# Reshaping an antibody interface against a pilin

## The starting design

The starting design was an antibody Fv of 225 residues, modelled against a pilin from Eubacteriales. All structures and effects described here were predicted, and none rests on measurement.

Target: MLTAIAIPVFTAQLEKSREATDQANLRSAYAEQMTNLLTWDGTSTITPITVTSKQTQPNWQSNNNASAIMIADGINGSNGQSGFSATAKTGGATWEIGADTTNMKITCK

Starting heavy and light chains: VH: QVQLVQSGAEVKKPGSSVKVSCKASGGTSNYPAFSWVRQAPGQGLEWMGGINGFNGRTNYAQKFQGRVTITADESSAYMELSSLRSEDTAVYYCATIVLLDYSAVMAYWGQGTLVTVSS VL: DIQMTQSPSTLSASVGDRVTITCRASQNIYDYLAWYQQKPGKAPNLLIYKASNLQTGVPSRFSGSGSGTEFTLTISSLQPDDLATYYCQQSRKGQTFGQGTKVEVK

Folding the sequences together gives this model.
């Protein structure tokens, strides 16, 4: 009986840990691309950053099963009002974190 | 689409400087990034450098580092080349830089400005 | 700076021929390679971006391929209007042009 209750709780905690890892990696990629965007010299390519998902379930279990979660707040002002959000992906899929120099924001696909 | 109109042809003596302007139709707000490219008579294209007009950051080709200065304001980009030599005789182009599928490319070009350096 | 080497320097072909121009980078530029066409007395025009994508309005006889350090521009059936000099350009770090390939129609 205790084993039967502990196994489902343990499995759910593992998934939340995978999602926390994904969110940390996405946050790190966002920060790197924001630096690249803010220091862009106007002449070179800004290479997208790939993040491989660790989450195994659809949606963000750690956020009430939401399909997307806000990873970072946007920059205040003309080109940074909206937040940076990531749509959940199953394990092995990838997020592509890019820079949009026209709209001065970071993208996530 | 932006139109780029460059300043007129110039004749310069060795050792002097030249400043070429490049006016963007509708200003630089939609196309803040510019490159300067030159072409000596009968020769190929040679990238000199570029600028992001929003933050003022520049990137210069190693060959021109120390002799070229690229600037921009709300309407135009500028390229100044100092210590001119006869080898600097060329047509000088400005171009806007845009990202197409993350790749920086020169999408729109000015008409070119002939700079002649003669003794 | 990243060096770009084009070959051949000059190419002569007949209308309808398949034409191939090669561009090599001194270091990995992934697929951040563009091709430009320049007709005499005119500014260059963008043909291909990111190694293989045709710019809007470019005829489908133009194609690009390659990644890493070796890239190819192909004209599948040369037309008289294709008389021009062609340049590759990397944008991985700064920008660098190849020395150009002049295409002549016999």
């Amino acid at each position: 009986m205790l084993t039967a209750i502990a196994i489902p709780v343990f499995t759910a905690q593992l998934e939340k840990s995978r999602e926390a890892t994904d969110q940390a990696n996405l946050r790190s990629a966002y920060a790197e691309q924001m630096t690249n965007l803010l220091t862009w010299d106007g002449t070179s390519t800004i290479t997208p950053i790939t993040v491989t998902s660790k989450q195994t379930q659809p949606n963000w279990q750690s956020n009430n099963n939401a399909s997307a979660i806000m990873i970072a707040d946007g920059i205040n002002g003309s080109n940074g009002q909206s937040g940076f959000s990531a749509t959940a992906k199953t394990g092995g899929a990838t997020w592509e974190i890019g820079a949009d120099t026209t709209n001065m924001k970071i993208t996530c696909k | 689409q932006v139109q780029l109109v460059q300043s007129g042809a110039e004749v310069k003596k060795p050792g002097s400087s030249v400043k070429v302007s490049c006016k963007a139709s509708g200003g630089t707000s939609n196309y803040p990034a510019f490159s300067w490219v030159r072409q000596a008579p009968g020769q190929g294209l040679e990238w000199m450098g570029g600028i992001n007009g929003f933050n003022g950051r520049t990137n210069y080709a190693q060959k021109f580092q120390g002799r070229v200065t690229i600037t921009a304001d709300e309407s135009s980009a500028y390229m100044e080349l100092s210590s001119l030599r006869s080898e600097d005789t060329a047509v000088y182009y400005c171009a806007t830089i845009v990202l197409l599928d993350y790749s920086a490319v020169m999408a729109y070009w000015g008409q070119g400005t002939l700079v002649t350096v003669s003794s | 700076d990243i060096q770009m080497t084009q070959s051949p320097s000059t190419l002569s072909a007949s209308v309808g021929d398949r034409v191939t121009i090669t561009c090599r980078a001194s270091q990995n530029i992934y697929d951040y390679l563009a091709w430009y066409q320049q007709k005499p007395g005119k500014a260059p025009n963008l043909l291909i971006y990111k190694a293989s994508n045709l710019q809007t309005g470019v005829p489908s006889r133009f194609s690009g391929s390659g990644s890493g350090t070796e890239f190819t521009l192909t004209i599948s059936s040369l037309q008289p209007d294709d008389l021009a000099t062609y340049y590759c350009q990397q944008s991985r770090k700064g920008q660098t042009f190849g020395q150009g390939t002049k295409v002549e129609v016999k």

Residues are numbered sequentially along each chain, without an antibody numbering scheme.

The Fv sat on a target loop running from W40 to P48. CDR-H2 met the start of this loop and the helical target residues L38 and T39, while CDR-L1 and CDR-L3 met target T43, S44, T45 and T47. CDR-H3 touched the loop and reached across to a strand bearing target E96 and G98. Each round applied swaps to the running best, initially this design.

## Round 1: heavy Y31R/N52S/S103E, light Q95E

With heavy Y31R/N52S/S103E and light Q95E applied, predicted binding persisted about unchanged. Heavy S52 still packed against target W40 and D41 but lacked asparagine's hydrogen bond to the W40 backbone. Light E95 lost the bond to the target T43 backbone, while heavy F54 gained contact with target L38. Heavy positions 31 and 103 remained peripheral. The starting design was kept.

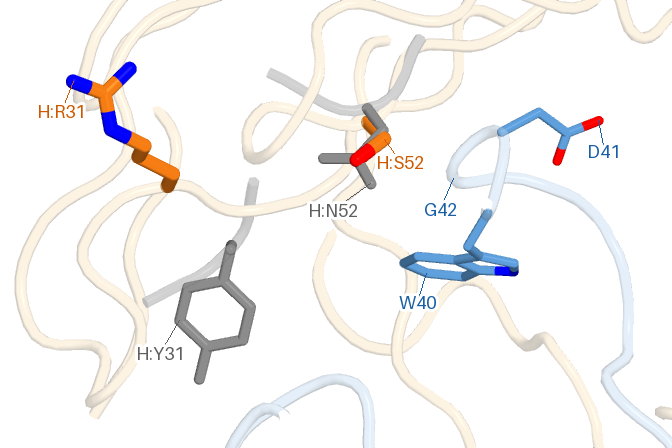
Heavy N52S and Y31R near target W40, D41 and G42, with old side chains gray, new ones orange and target residues blue. In every panel, a dashed line is a polar contact in that particular model; the text follows the consensus of the predictions, so the two can differ.

## Round 2: heavy A33M/R57V/N59S/S103Q

Predicted binding after heavy A33M/R57V/N59S/S103Q deteriorated, and the set was dropped. Heavy A33 had rested on target W40 and G42, heavy R57 on target T39 and D41, and heavy N59 had hydrogen-bonded to target D41 and T43. The variant could not be placed reliably, so its contacts offered no explanation.

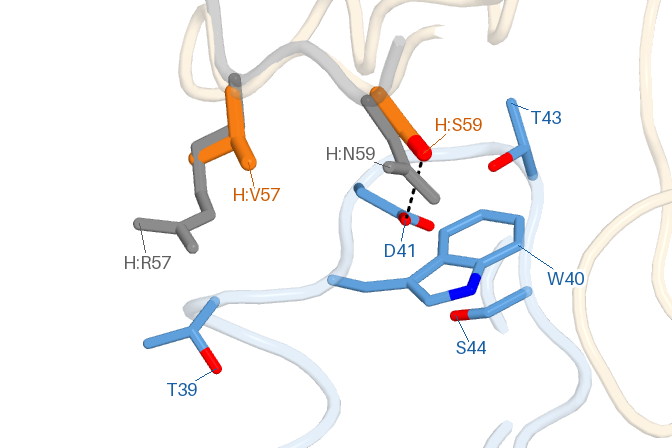
Heavy N59S and R57V with target T39, W40, D41, T43 and S44.

## Round 3: heavy L99S

Per the model, heavy L99S probably boosted affinity, and it became the running best. Leucine had packed against target W40 and T101; serine instead made a backbone hydrogen bond to target T102. Further along CDR-H3, Y102 left target E96, met target A99 and K109, and hydrogen-bonded to target T107. The smaller side chain may have let the loop settle differently.

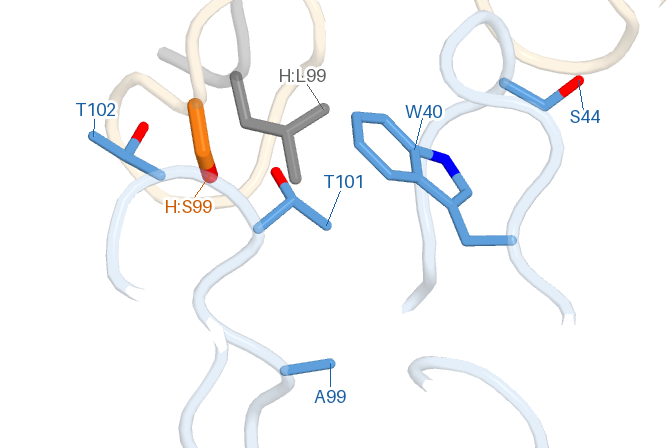
Heavy L99S with target W40, S44, A99, T101 and T102.

## Round 4: heavy A33T

When heavy A33T was introduced, the modelled complex was weaker, so alanine stayed. Threonine touched target W40 and G42 just as alanine had, but heavy N52 lost its backbone bond with target D41 and light Y32 lost target T47. A branched side chain in this part of CDR-H1 may have nudged the whole Fv out of position.

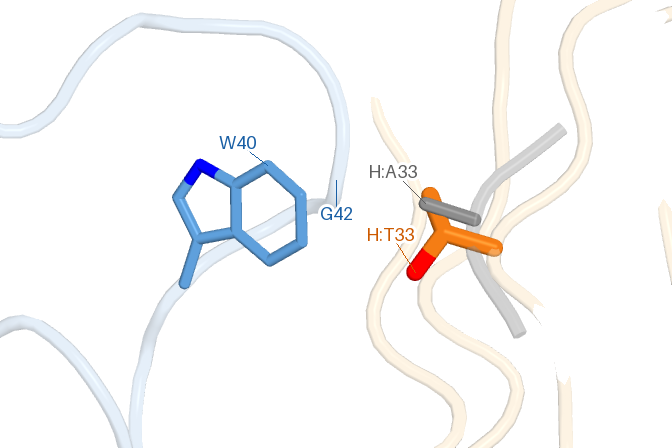
Heavy A33T beside target W40 and G42.

## Round 5: heavy G50Q/V98Y, light R92S/G94N

Heavy G50Q/V98Y with light R92S/G94N rendered the binder far less sticky in the prediction, and none was retained. Heavy G50 had lain near target D41 and T43, and the backbone of light G94 had bonded to target S44. The other replaced residues had only grazed the target. Giving the glycines side chains may have crowded the target loop, but no dependable pose emerged to test this.

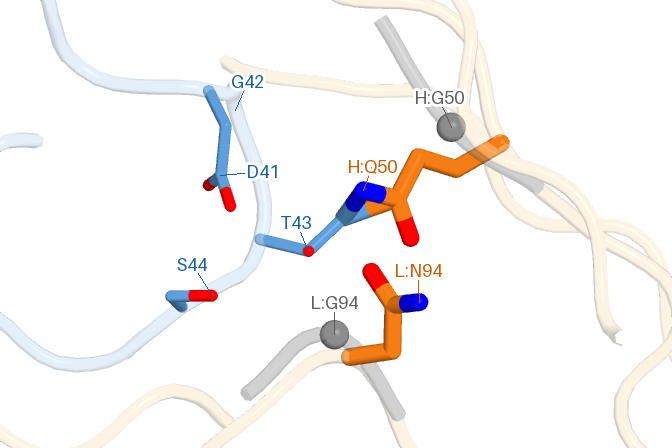
Light G94N and heavy G50Q with target D41, G42, T43 and S44.

## Round 6: heavy Y102L/S103V

With heavy Y102L/S103V applied, predicted binding strengthened, giving a new running best. Tyrosine had spread over target P48, G98, A99 and K109 and bonded to target T107. Leucine covered a smaller patch at target G98 and D100, while valine, like serine, only brushed target T45. A compact nonpolar group may suit the exposed strand beside a glycine, but the contacts did not clearly explain the gain, and neither swap was tested alone.

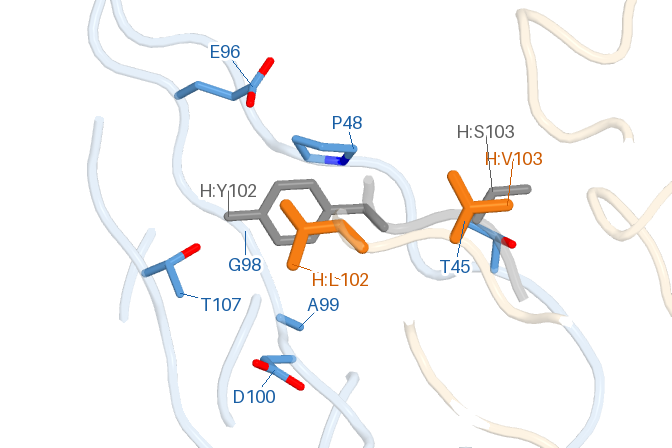
Heavy Y102L and S103V with target T45, P48, E96, G98, A99, D100 and T107.

## Round 7: heavy A33I/G50R, light S91L/G94A

Predicted binding after heavy A33I/G50R and light S91L/G94A deteriorated sharply, and the set was discarded. Light S91 had hydrogen-bonded to target T45 through both backbone and side chain, and leucine has no hydroxyl to offer. The other swaps enlarged small residues beside the same target loop. With the pose uncertain, no single cause could be assigned.

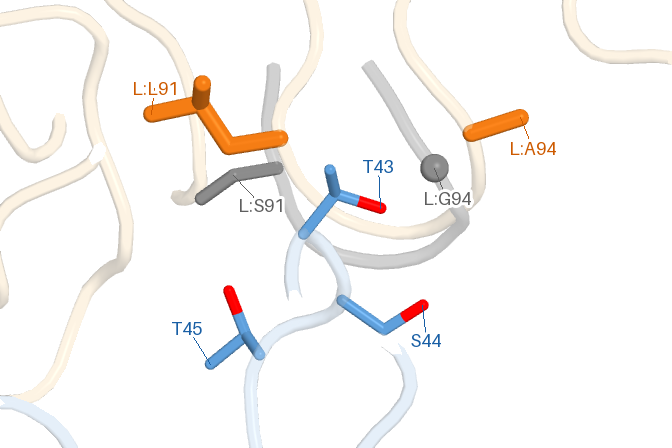
Light S91L and G94A with target T43, S44 and T45.

## Round 8: heavy Y31N/N52S/I97V/A104I

Per the model, heavy Y31N/N52S/I97V/A104I probably raised affinity, and all were carried forward. Heavy I104 kept alanine's backbone bond to target T45 and added packing against target W40, T43, S44 and T45. Heavy V97 held target W40 but released T43, so the shorter residue may have made room for its enlarged neighbor.

Heavy N31 made no lasting contact, and heavy F54 gained target L38. Hydrogen bonds were lost from heavy position 52 to target W40, heavy N59 to target D41, and light Q95 to target T43. Better packing plausibly outweighed these losses, though the credit belonged to the set.

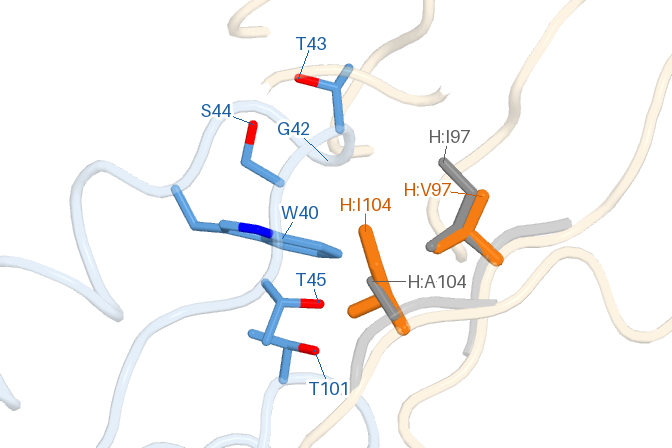
Heavy A104I and I97V with target W40, G42, T43, S44, T45 and T101.

## Round 9: heavy S52N

When heavy S52N was introduced, the modelled complex was about as tight, and serine stayed. Asparagine restored the hydrogen bond to the target W40 backbone, but heavy F54 lost target L38 and M104. This reversal suggested that N52S had contributed little to the previous gain. Both residues preserved the backbone bond with target D41.

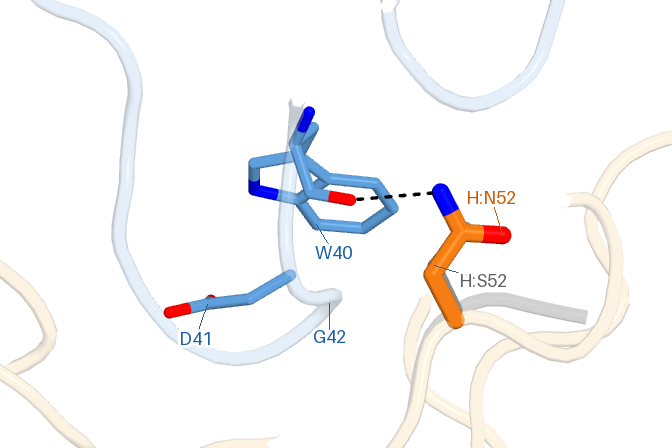
Heavy S52N with target W40, D41 and G42.

## Round 10: heavy A33S/G50K/F54W/I104S

Heavy A33S/G50K/F54W/I104S left the binder much less sticky by prediction, and the set was dropped. Heavy S104 traded isoleucine's packing for hydrogen bonds to the target backbone at T43 and S44. Heavy K50 pressed against target D41, G42 and T43 and bonded to the D41 backbone, while heavy S52 lost target W40 and D41. Heavy S33 scarcely reached target W40, and heavy W54 kept phenylalanine's partners. The new polar contacts apparently could not repay what was displaced.

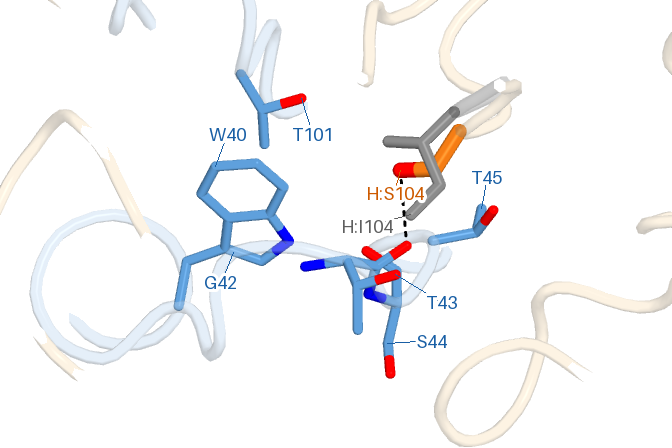
Heavy I104S with target W40, G42, T43, S44, T45 and T101.

## Round 11: heavy G50E

With heavy G50E applied, predicted binding weakened greatly, so glycine remained. Glutamate packed against target G42 and T43 and hydrogen-bonded to T43. However, heavy framework residue W47 lost target T43, and heavy S52 lost target D41. Glutamine, arginine and lysine here had also accompanied large predicted losses. Since charge varied among them, bulk was the likelier problem: glycine probably left space for the target loop.

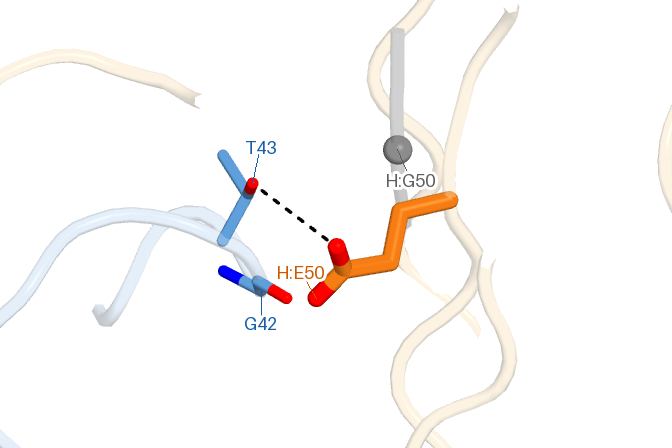
Heavy G50E beside target G42 and T43.

## Round 12: heavy S52L/N55L

Predicted binding after heavy S52L/N55L fell steeply, and neither was kept. Heavy L52 touched target W40 but lost D41. Heavy L55 made no stable contact, whereas asparagine had hydrogen-bonded to the backbone of target L38 and W40. Exposed backbone at the end of a helix offers polar groups that leucine's side chain cannot satisfy, which may explain part of the loss.

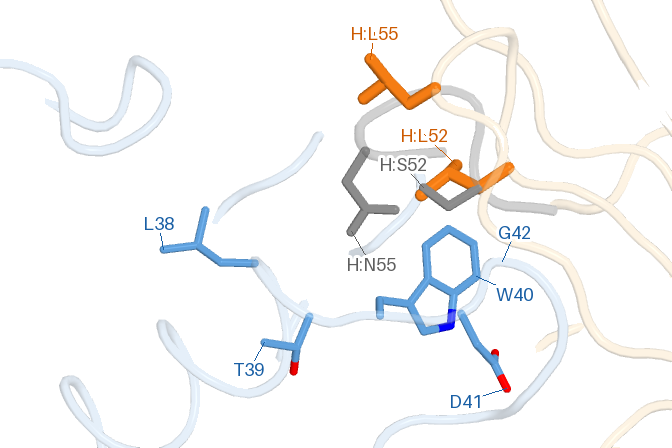
Heavy S52L and N55L with target L38, T39, W40, D41 and G42.

## Round 13: heavy T58V, light Y32W

Per the model, heavy T58V with light Y32W probably did little to affinity, and the running best stood. Tryptophan preserved tyrosine's packing on target T45 and T47 but lost the hydrogen bond to T47. Heavy position 58 stayed at the fringe of target D41. Either aromatic ring seemed able to cover the threonines.

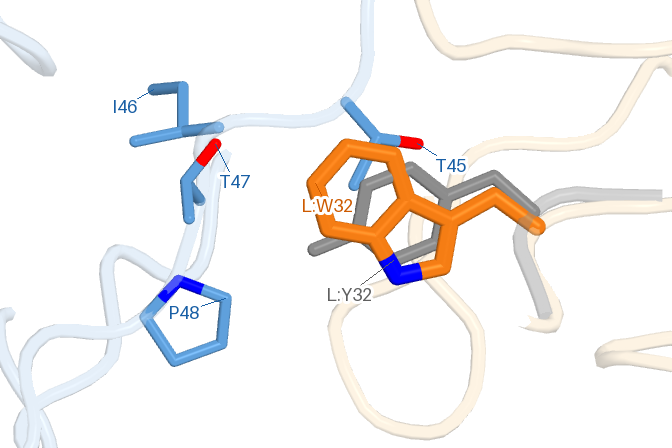
Light Y32W with target T45, I46, T47 and P48.

## Round 14: heavy S29G/F54W/R57M/V103L

When heavy S29G/F54W/R57M/V103L was introduced, the modelled complex was weaker, and the set was dropped. Heavy W54 kept target M104 but lost L38, and heavy L103 loosened the packing that valine by then made on target T45. Heavy M57 retained target T39 and D41, though without a positive charge beside the aspartate. Heavy G29 gave up a marginal contact with target T102. Several small losses may have added up.

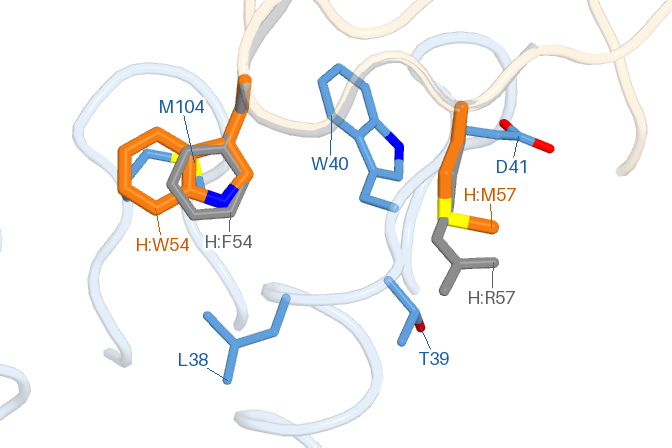
Heavy R57M and F54W with target L38, T39, W40, D41 and M104.

## Round 15: heavy N59W/V97N/S99D, light S91R

Heavy N59W/V97N/S99D with light S91R made the binder far less sticky in the model, and none was adopted. The replaced residues had engaged target D41 and T43 (heavy N59), W40 (heavy V97), T102 (heavy S99) and T45 (light S91). Added bulk and charge could have disturbed any of these sites, but the pose was too uncertain to say which.

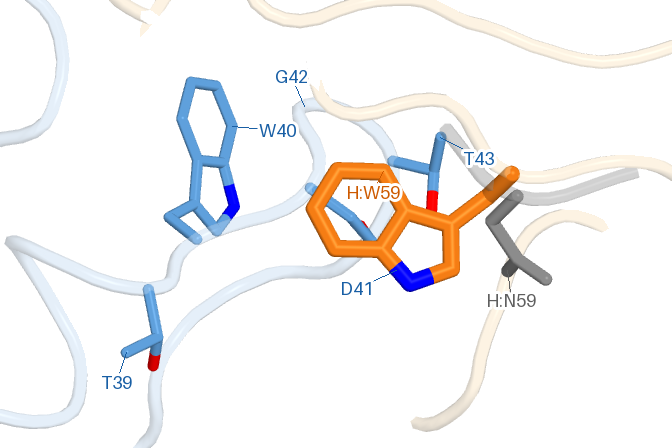
Heavy N59W, with the variant laid onto the earlier design's pose, beside target T39, W40, D41, G42 and T43.

## Round 16: heavy R57K

With heavy R57K applied, predicted binding stayed comparable, and arginine was retained. Lysine packed against target T39 and D41 as arginine had, suggesting that either long, positively charged side chain suited this site.

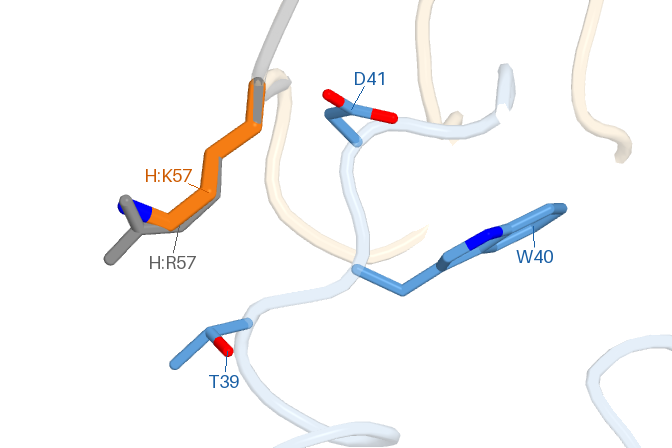
Heavy R57K with target T39, W40 and D41.

## The resulting design

The overall best was the round 8 design, carrying heavy Y31N/N52S/I97V/L99S/Y102L/S103V/A104I and an unchanged light chain. It was predicted to bind far better than the start, with a confidently modelled interface that included a salt bridge between heavy D101 and target K109.

Final heavy and light chains: VH: QVQLVQSGAEVKKPGSSVKVSCKASGGTSNNPAFSWVRQAPGQGLEWMGGISGFNGRTNYAQKFQGRVTITADESSAYMELSSLRSEDTAVYYCATVVSLDLVIVMAYWGQGTLVTVSS VL: DIQMTQSPSTLSASVGDRVTITCRASQNIYDYLAWYQQKPGKAPNLLIYKASNLQTGVPSRFSGSGSGTEFTLTISSLQPDDLATYYCQQSRKGQTFGQGTKVEVK

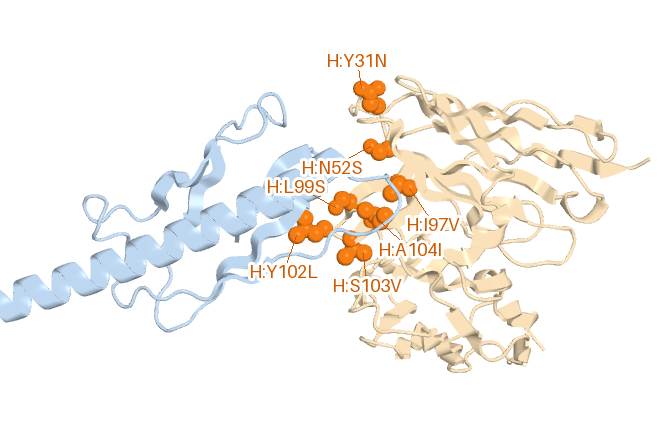
The whole final complex, with the target pale blue, the binder pale orange and side chains that differ from the start as orange spheres.

## What this target wants

The predictions favored a close fit around the target loop from W40 to T47. In CDR-H3, they favored serine at heavy 99, near target T102, and compact nonpolar residues at heavy 97, 102, 103 and 104, although the latter were selected only in combinations. Heavy V97 and I104 shared target W40, while heavy L102 lay on the neighboring strand.

Around these, the favored design placed polar residues at heavy 52, 55 and 59 and light 91, where they could hydrogen-bond to the target loop and helix end. Serine or asparagine served at heavy 52, arginine or lysine at heavy 57, and tyrosine or tryptophan at light 32. Phenylalanine at heavy 54 covered target L38 and M104.

The predictions argued most clearly for keeping glycine at heavy 50 and alanine at heavy 33. Less directly, they argued against enlarging light G94 or S91, or placing leucines at heavy 52 and 55. A new hydrogen bond was a poor bargain when the side chain making it displaced the contacts around it.